# Side-chain choices in a minibinder against dihydroneopterin aldolase

The target is 7,8-dihydroneopterin aldolase from Actinomycetes.

Target sequence: MSDRSTEHDRITLTGLRAHGRHGVYDFERERGQDFVVDAVLELDLAPAARSDDVTDTVHYGELADRLVAVLTGEPVNLIETLADRLLAICLTDPRVLRATVTVHKPEAPVPHAFTDVAVTMTRTRPGAPPRTPGGGPAPTRQPPRPQPGSPTVGNGGAA

Starting binder sequence: LNWKDYTSEEMLAMWAIYYQLLDSAALREELRKALGLTPAEFKAYWKALNDMFYDWFQEIRRQRQ

The two are predicted to dock like this:
């Protein structure tokens, strides 16, 4: 019983909150606001489960520290840009096959009733195996597919 | 400048204009000239707008809770 999100084991880091000054408005840069990040890292966890050794997995405490450093660091205009940088951190360990990051901006300066504004971006390591179960070890086409959904200027994290 | 001096409709209209001016130095310069302000006076005016919008959004968030 599987779907694409369960074809690989995963580490999930949810609700990582930090204060940052990202955004295009002067008051965002001056005062800042809280951002919340969810990160999902797909990798094979069986080696760490067998060895009981943190070197065989991604250390989620160190991951969180690096993600927070981006959130609290140099401001960017768009939360898409922020998400792209967070994905690069998630994919630092070559054992990570695919990462998904959601960046939430619940205090976005939108003058309407809403609960949250967020962007979700996914990156698959080039040459990673297809997510669907394969039929065999055939030397199949290596489909580095074009990545869809590039961020556009003036979208996302700005109101 | 104080957001309490304006209706919500007026604040939305002012926000839309502020948004258009944010990325255009040319439009800000046109506004400065139209208002008859020196560059220093306009800088102070711009900061006052920025502070007013911040206060307004803080109140909107309080009302959402």
């Amino acid at each position: 019983m599987s779907d694409r999100s369960t074809e690989h084991d995963r580490i999930t880091l949810t609700g990582l909150r930090a204060h940052g000054r990202h955004g295009v408005y002067d008051f965002e840069r001056e005062r800042g606001q809280d951002f919340v990040v969810d990160a999902v890292l797909e990798l094979d966890l069986a080696p760490a489960a067998r060895s009981d050794d943190v070197t065989d997995t991604v250390h989620y405490g160190e991951l969180a520290d690096r993600l927070v450093a981006v959130l609290t660091g140099e401001p960017v205009n768009l939360i898409e840009t922020l998400a792209d940088r967070l994905l690069a951190i998630c994919l630092t360990d070559p054992r990570v096959l695919r990462a998904t990051v959601t960046v939430h901006k619940p205090e976005a300066p939108v003058p309407h009733a809403f609960t949250d504004v967020a962007v979700t971006m996914t990156r698959t390591r080039p040459g990673a195996p297809p997510r669907t179960p394969g039929g065999g070890p055939a030397p199949t086409r290596q489909p580095p597919r074009p990545q869809p959904g590039s961020p556009t200027v003036g979208n996302g994290g700005a109101a | 400048l104080n957001w309490k001096d304006y209706t919500s409709e007026e604040m939305l209209a002012m926000w839309a204009i502020y948004y258009q001016l944010l990325d255009s130095a040319a439009l800000r310069e046109e506004l400065r000239k139209a208002l008859g302000l020196t560059p220093a006076e306009f800088k102070a005016y711009w900061k006052a707008l920025n502070d007013m919008f911040y206060d307004w959004f803080q109140e909107i968030r309080r009302q959402r809770q």

Every structure and every effect on binding described here comes from computation, with no laboratory measurement behind it.

## Helices 1 and 3 along the target's loops

The first candidate combines Y18R with F57Q and is predicted to impair binding. In the starting binder, Tyr18 on helix 1 rests on target Tyr25, while Phe57 on helix 3 covers target Phe27, Pro109, Val110 and Pro111. Polar replacements plausibly suit these surfaces poorly, although the variant cannot be placed reliably.

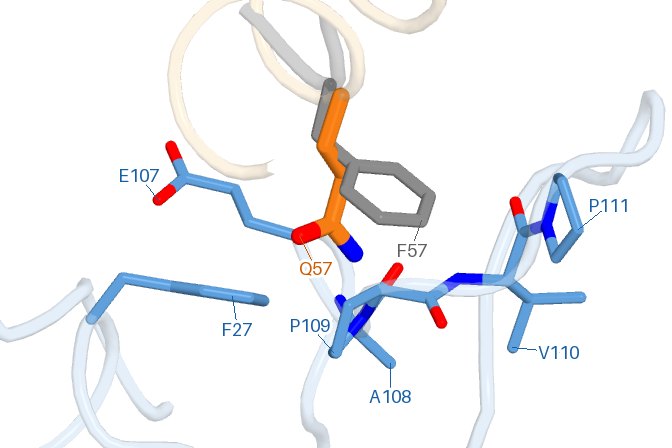
F57Q overlaid on the earlier pose near target Phe27, Pro109, Val110 and Pro111, with the old side chain gray, the new one orange and target residues blue. Only one of the repeated predictions is pictured each time, with dashes for its possible hydrogen bonds; the text counts only contacts that most of the models share.

Y18F with D51K is predicted to be harmless, and the start remains the running best. Binder Phe18 still meets target Tyr25 without the hydroxyl. Binder Lys51 gives up the aspartate's salt bridge to target Arg31 but also removes a negative charge beside target Glu30, so the effects may cancel.

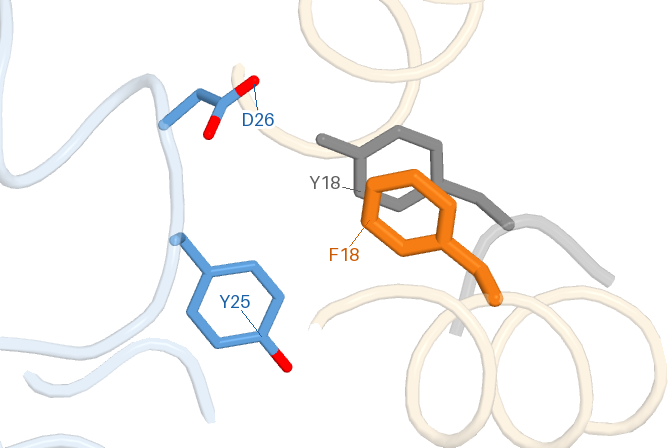
Y18F beside target Tyr25 and Asp26.

W15S plus L22I leaves the score about level and is not kept. Binder Trp15 spans target Tyr25, Phe27, Pro109 and Pro111, and binder Leu22 touches Tyr25. The variant's placement is uncertain, and the contacts do not explain why losing so large a ring costs so little.

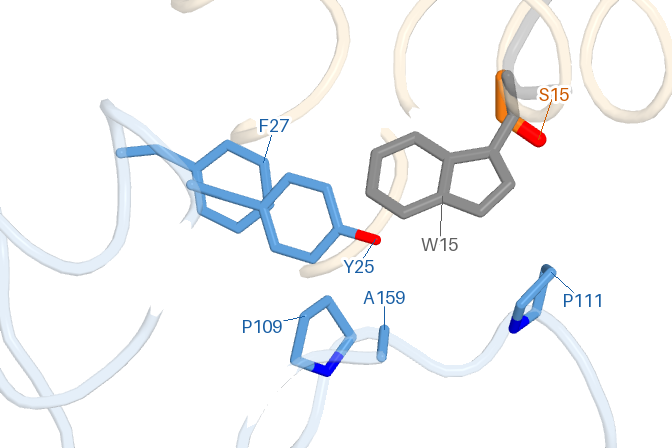
W15S superimposed on the earlier pose, with target Tyr25, Phe27, Pro109 and Pro111.

Pairing N50T with I60K gives a predicted loss. On helix 3, binder Asn50 hydrogen-bonds to target Glu30 and the backbone of Phe27, while binder Ile60 lies against target Pro111. No dependable model emerges, but threonine's shorter reach or lysine's charge beside a nonpolar ring could be responsible.

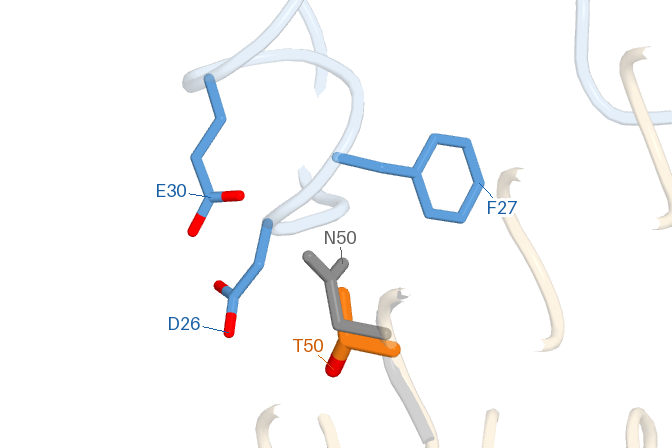
N50T overlaid on the earlier pose near target Asp26, Phe27 and Glu30.

The candidate carrying Y18H and N50V is inferior by the score. Valine cannot make the side-chain hydrogen bonds of binder Asn50, and histidine offers target Tyr25 a smaller, more polar ring. Either could matter, as the new geometry is unresolved.

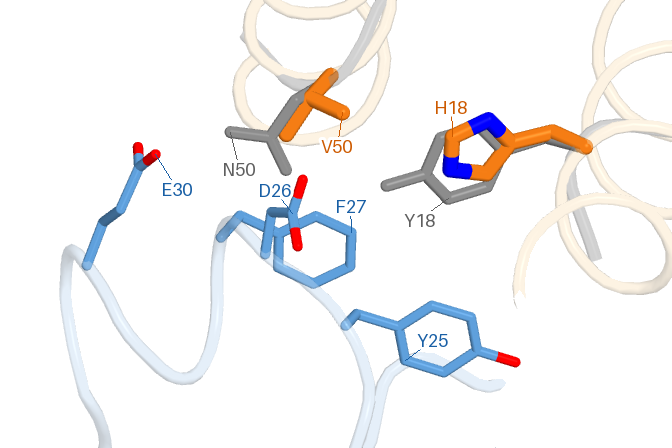
N50V and Y18H placed on the earlier pose, with target Tyr25, Asp26, Phe27 and Glu30.

With Y19V and F57I, predicted binding is essentially unchanged. Binder Val19 maintains the contact with target Tyr25. Binder Ile57 reaches only target Pro109, while binder Ile60 picks up target His112. A smaller hydrophobe thus seems acceptable at position 57.

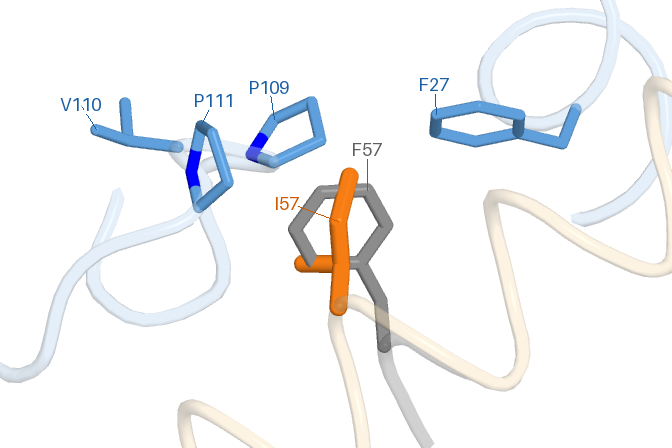
F57I among target Phe27, Pro109, Val110 and Pro111.

D51I together with F53E is predicted to be harmful. The binder loses the Asp51 carboxylate that pairs with target Arg31, and a charge replaces the Phe53 ring that lies on target Phe27. Burying glutamate against an aromatic ring is probably costly, though there is no trustworthy pose to confirm it.

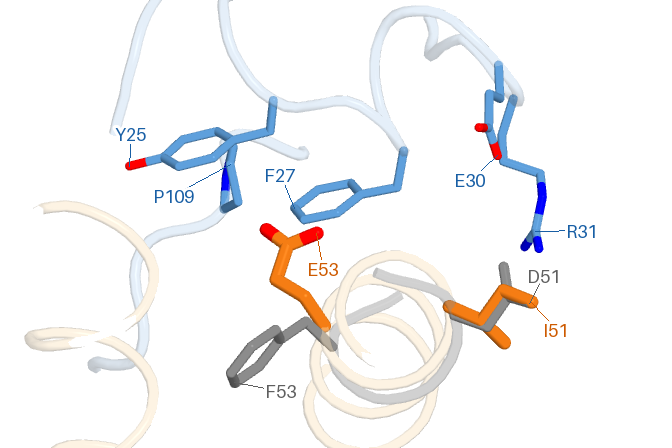
F53E and D51I overlaid on the earlier pose near target Phe27, Glu30 and Arg31.

## Helix 1 at target Val24 and Tyr25

W15Y and L22V make no appreciable difference to the score, so the start is still the running best. Binder Tyr15 hydrogen-bonds to target Tyr25 and retains Pro111, and binder Val22 touches target Val24 as well as Tyr25. Binder Asn50 trades its earlier hydrogen bonds for one to target Asp26. These exchanges appear to balance.

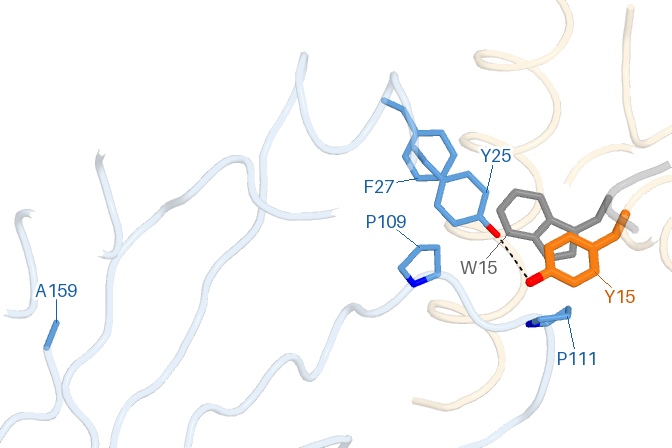
W15Y with target Tyr25, Phe27, Pro109 and Pro111.

Y19Q combined with L22N brings a large predicted gain and becomes the running best. Both old side chains simply lean on target Tyr25. Their replacements preserve that contact and add hydrogen bonds, from binder Gln19 to target Tyr25 and from binder Asn22 to the backbone of target Val24. The amides seem to satisfy polar groups on this loop, outweighing a lost bond between binder Asn50 and target Glu30.

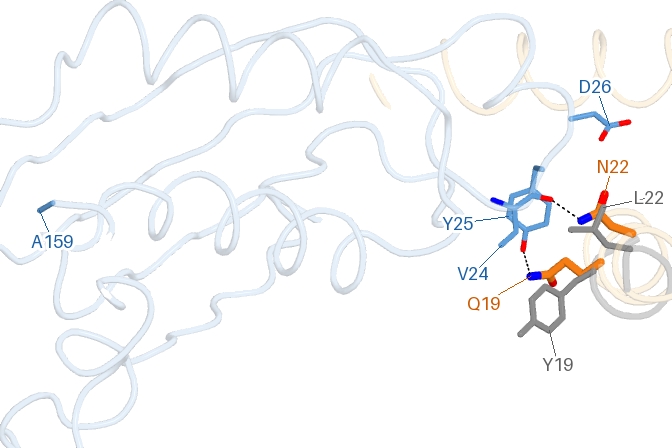
L22N and Y19Q beside target Val24, Tyr25 and Asp26.

## Helix 3 and its neighbours on helix 1

With N50Y and Y54F, the binder is predicted to bind far more weakly. In the running best, Asn50 bonds to the backbone of target Phe27, and binder Tyr54 lies across target Phe27 and Arg31. The variant has no reliable placement, so crowding at position 50 and the missing hydroxyl at 54 both remain possible causes.

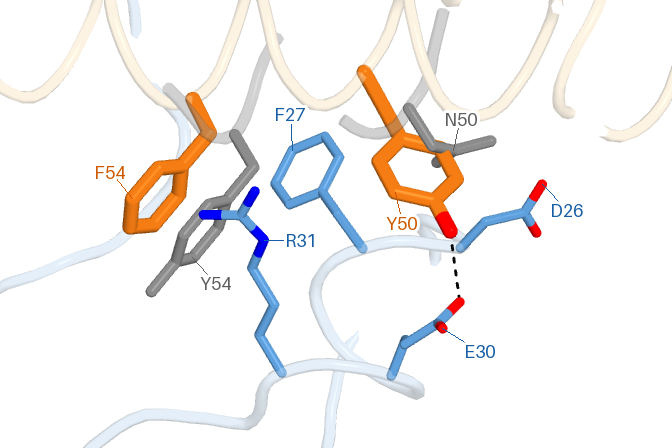
N50Y and Y54F with target Asp26, Phe27, Glu30 and Arg31.

Q19M plus R64I is neutral by the score and is not carried forward. Binder Met19 still touches target Tyr25, and binder Ile64 still touches target Ala113 and Phe114, but each position loses its hydrogen bond. The salt bridge from binder Arg61 to target Glu107 also disappears. These polar links look dispensable, which hints, without proving it, that Asn22 matters more than Gln19.

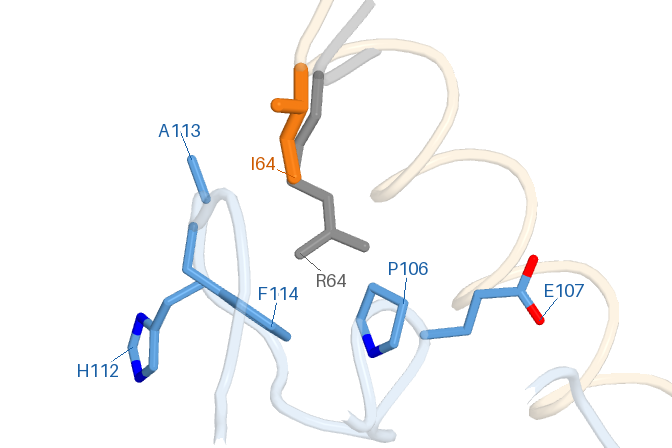
R64I near target Glu107, Ala113 and Phe114.

A large predicted loss follows from Y54T with R61K. Threonine is probably too short to cover target Phe27 and Arg31 as binder Tyr54 does, whereas lysine conserves the charge facing target Glu107. That makes position 54 the likelier cause, although the complex cannot be modelled with confidence.

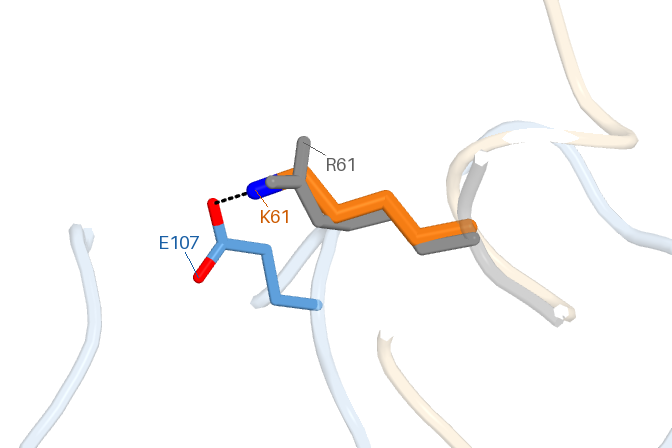
R61K next to target Glu107.

## Around target Phe27 and the nearby charges

Y18F paired with F53M is predicted to improve binding, and both substitutions enter the running best. Binder Phe18 stays on target Tyr25 and binder Met53 on target Phe27, while the pose shifts. Flexible methionine may let the helices settle more comfortably, but the unchanged partners do not reveal which substitution helps.

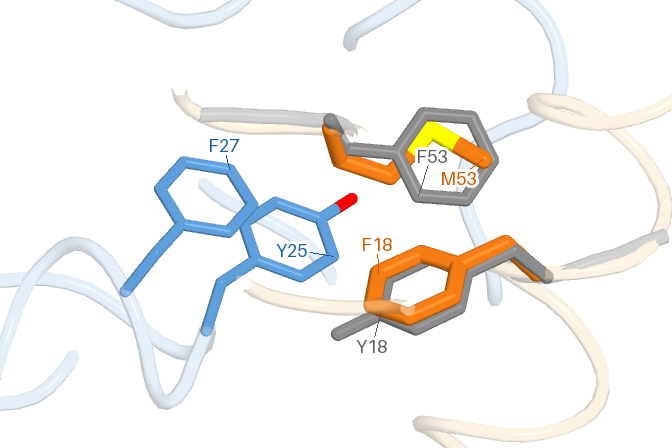
Y18F and F53M at target Tyr25 and Phe27, with the old binder laid onto the new pose.

The next candidate, D51L with Y54F, is markedly inferior by the score. Binder Phe54 keeps its contacts with target Phe27 and Arg31, but binder Leu51 only grazes Arg31, where aspartate forms a salt bridge. The binder also shifts, and its Lys47 no longer pairs with target Glu30. This charged patch seems to need polar partners.

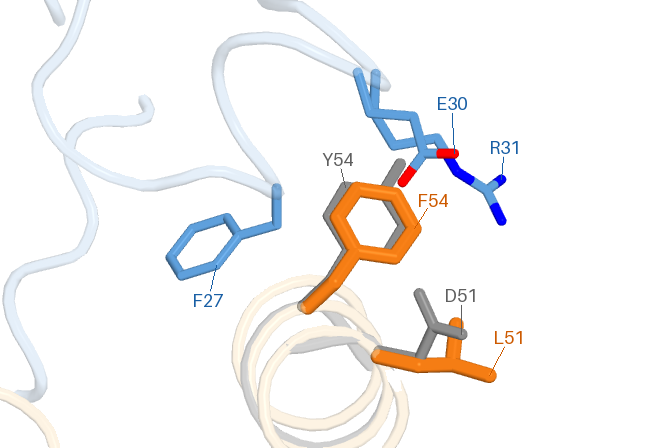
Y54F and D51L facing target Phe27, Glu30 and Arg31.

D23P and Y54H together are predicted to impair binding. Binder Asp23 just brushes target Thr152 and Val153, and proline makes no lasting contact. Binder His54 retains its neighbours and even hydrogen-bonds to target Arg31, yet the pose moves and binder Gln19 stops packing against target Tyr25. Proline may disturb helix 1, or the smaller ring at 54 may fit less well.

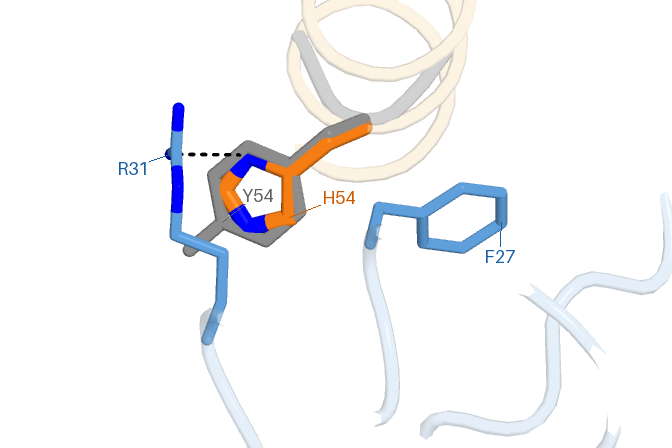
Y54H beside target Phe27 and Arg31.

L12K with M53W is superior by the score and takes over as the running best. On helix 1, binder Lys12 contacts target Pro111 as leucine does, presumably through its methylene groups. Binder Trp53 offers target Phe27 a broader surface than methionine, a plausible but unisolated source of the gain. The pose adjusts, drawing binder Ile60 mostly away from target Pro111.

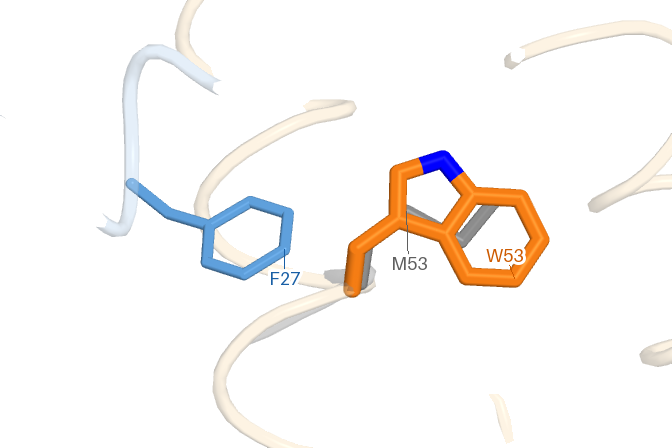
M53W against target Phe27.

Introducing N50H and D51Y is predicted to be very harmful. Binder His50 bonds to the target backbone at Asp26 instead of Phe27, and binder Tyr51 hardly reaches target Glu30 while forfeiting the salt bridge to Arg31. Binder Trp46 also loses its hydrogen bond to target Asp26, suggesting that the bulkier pair disrupts the surrounding polar network.

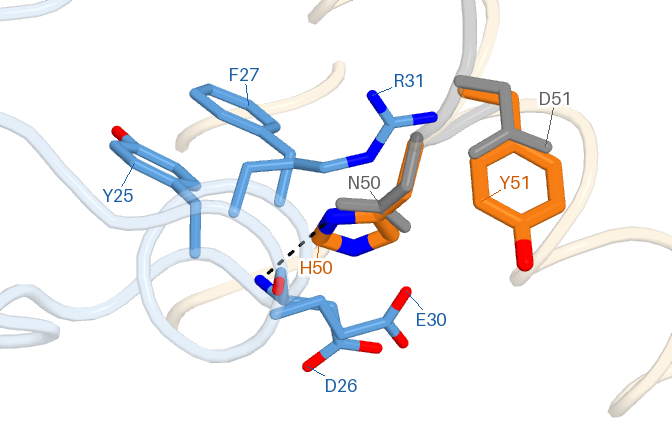
N50H and D51Y among target Tyr25, Asp26, Phe27, Glu30 and Arg31.

A binder with W46S and I60V is predicted to bind much more weakly. On helix 3, Ser46 has no stable target contact to replace the bond from tryptophan to target Asp26. Position 60 makes only marginal contact before and after, so the missing indole is the stronger suspect. In the shifted pose, binder Asn50 regains its bond to target Glu30, apparently without compensating.

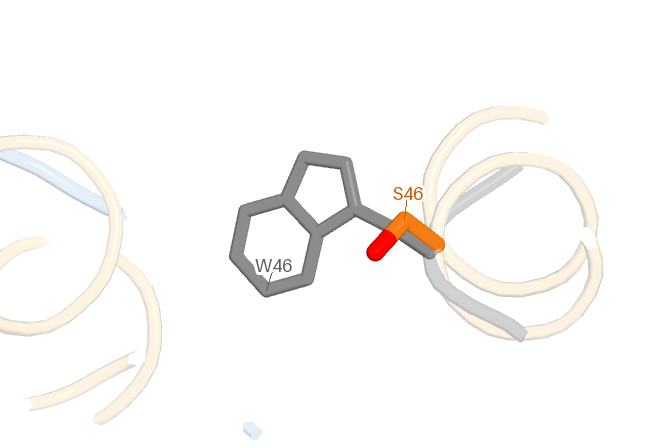
W46S with the old binder laid onto the new pose and no target residue close enough to draw.

K12I plus Y54E produces a large predicted loss. Binder Ile12 remains on target Pro111, and binder Glu54 adds a salt bridge to target Arg31. However, binder Lys47 loses its bridge to target Glu30, and binder Asn50 comes away from target Phe27. The new charge pair seems a poor exchange for an aromatic ring and these neighbouring contacts.

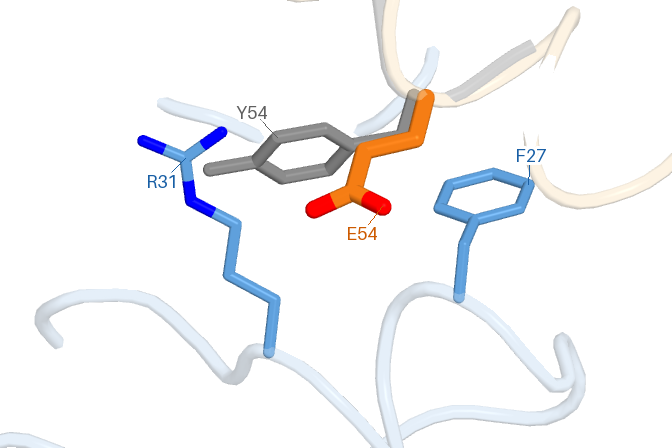
Y54E near target Phe27 and Arg31.

## The interface as a whole

The best design overall carries L12K, Y18F, Y19Q, L22N and F53W, the last reached by way of methionine. It is predicted to bind far more tightly than the start, and its interface is modelled with confidence.

Final binder sequence: LNWKDYTSEEMKAMWAIFQQLNDSAALREELRKALGLTPAEFKAYWKALNDMWYDWFQEIRRQRQ

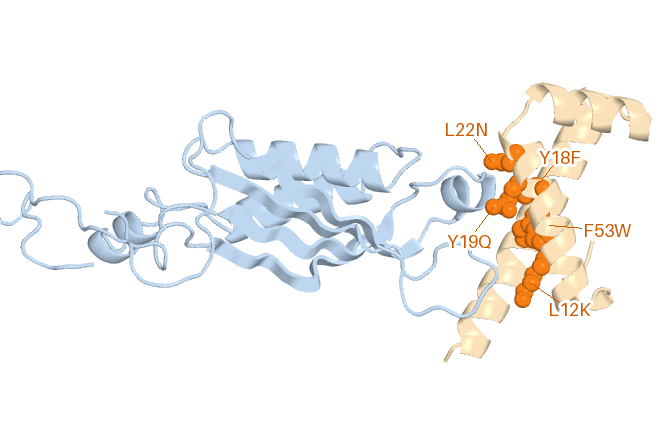
The whole final complex, with the target pale blue, the binder pale orange and side chains that differ from the start as orange spheres.

Because the substitutions come in pairs, preferences at single positions are inferences. On binder helix 1, the predictions favor Phe18 against target Tyr25, accompanied by amides at 19 and 22, particularly an asparagine that reaches the backbone of target Val24. On helix 3, they favor a large hydrophobe at 53 and tyrosine at 54 around target Phe27, with a nonpolar residue at 57 facing target Pro109. They also favor keeping the binder's polar contacts: Trp46 to target Asp26, Asn50 beside target Asp26 and Phe27, and Lys47 and Asp51 opposite target Glu30 and Arg31.

Binder positions 15, 19 and 64 look more forgiving, and 51 accepts lysine. The predictions argue against replacing Asn50 or Tyr54, since every candidate that does so is inferior. They likewise discourage shrinking Trp46, or placing a hydrophobe at 51, an acid at 53 or a proline at 23.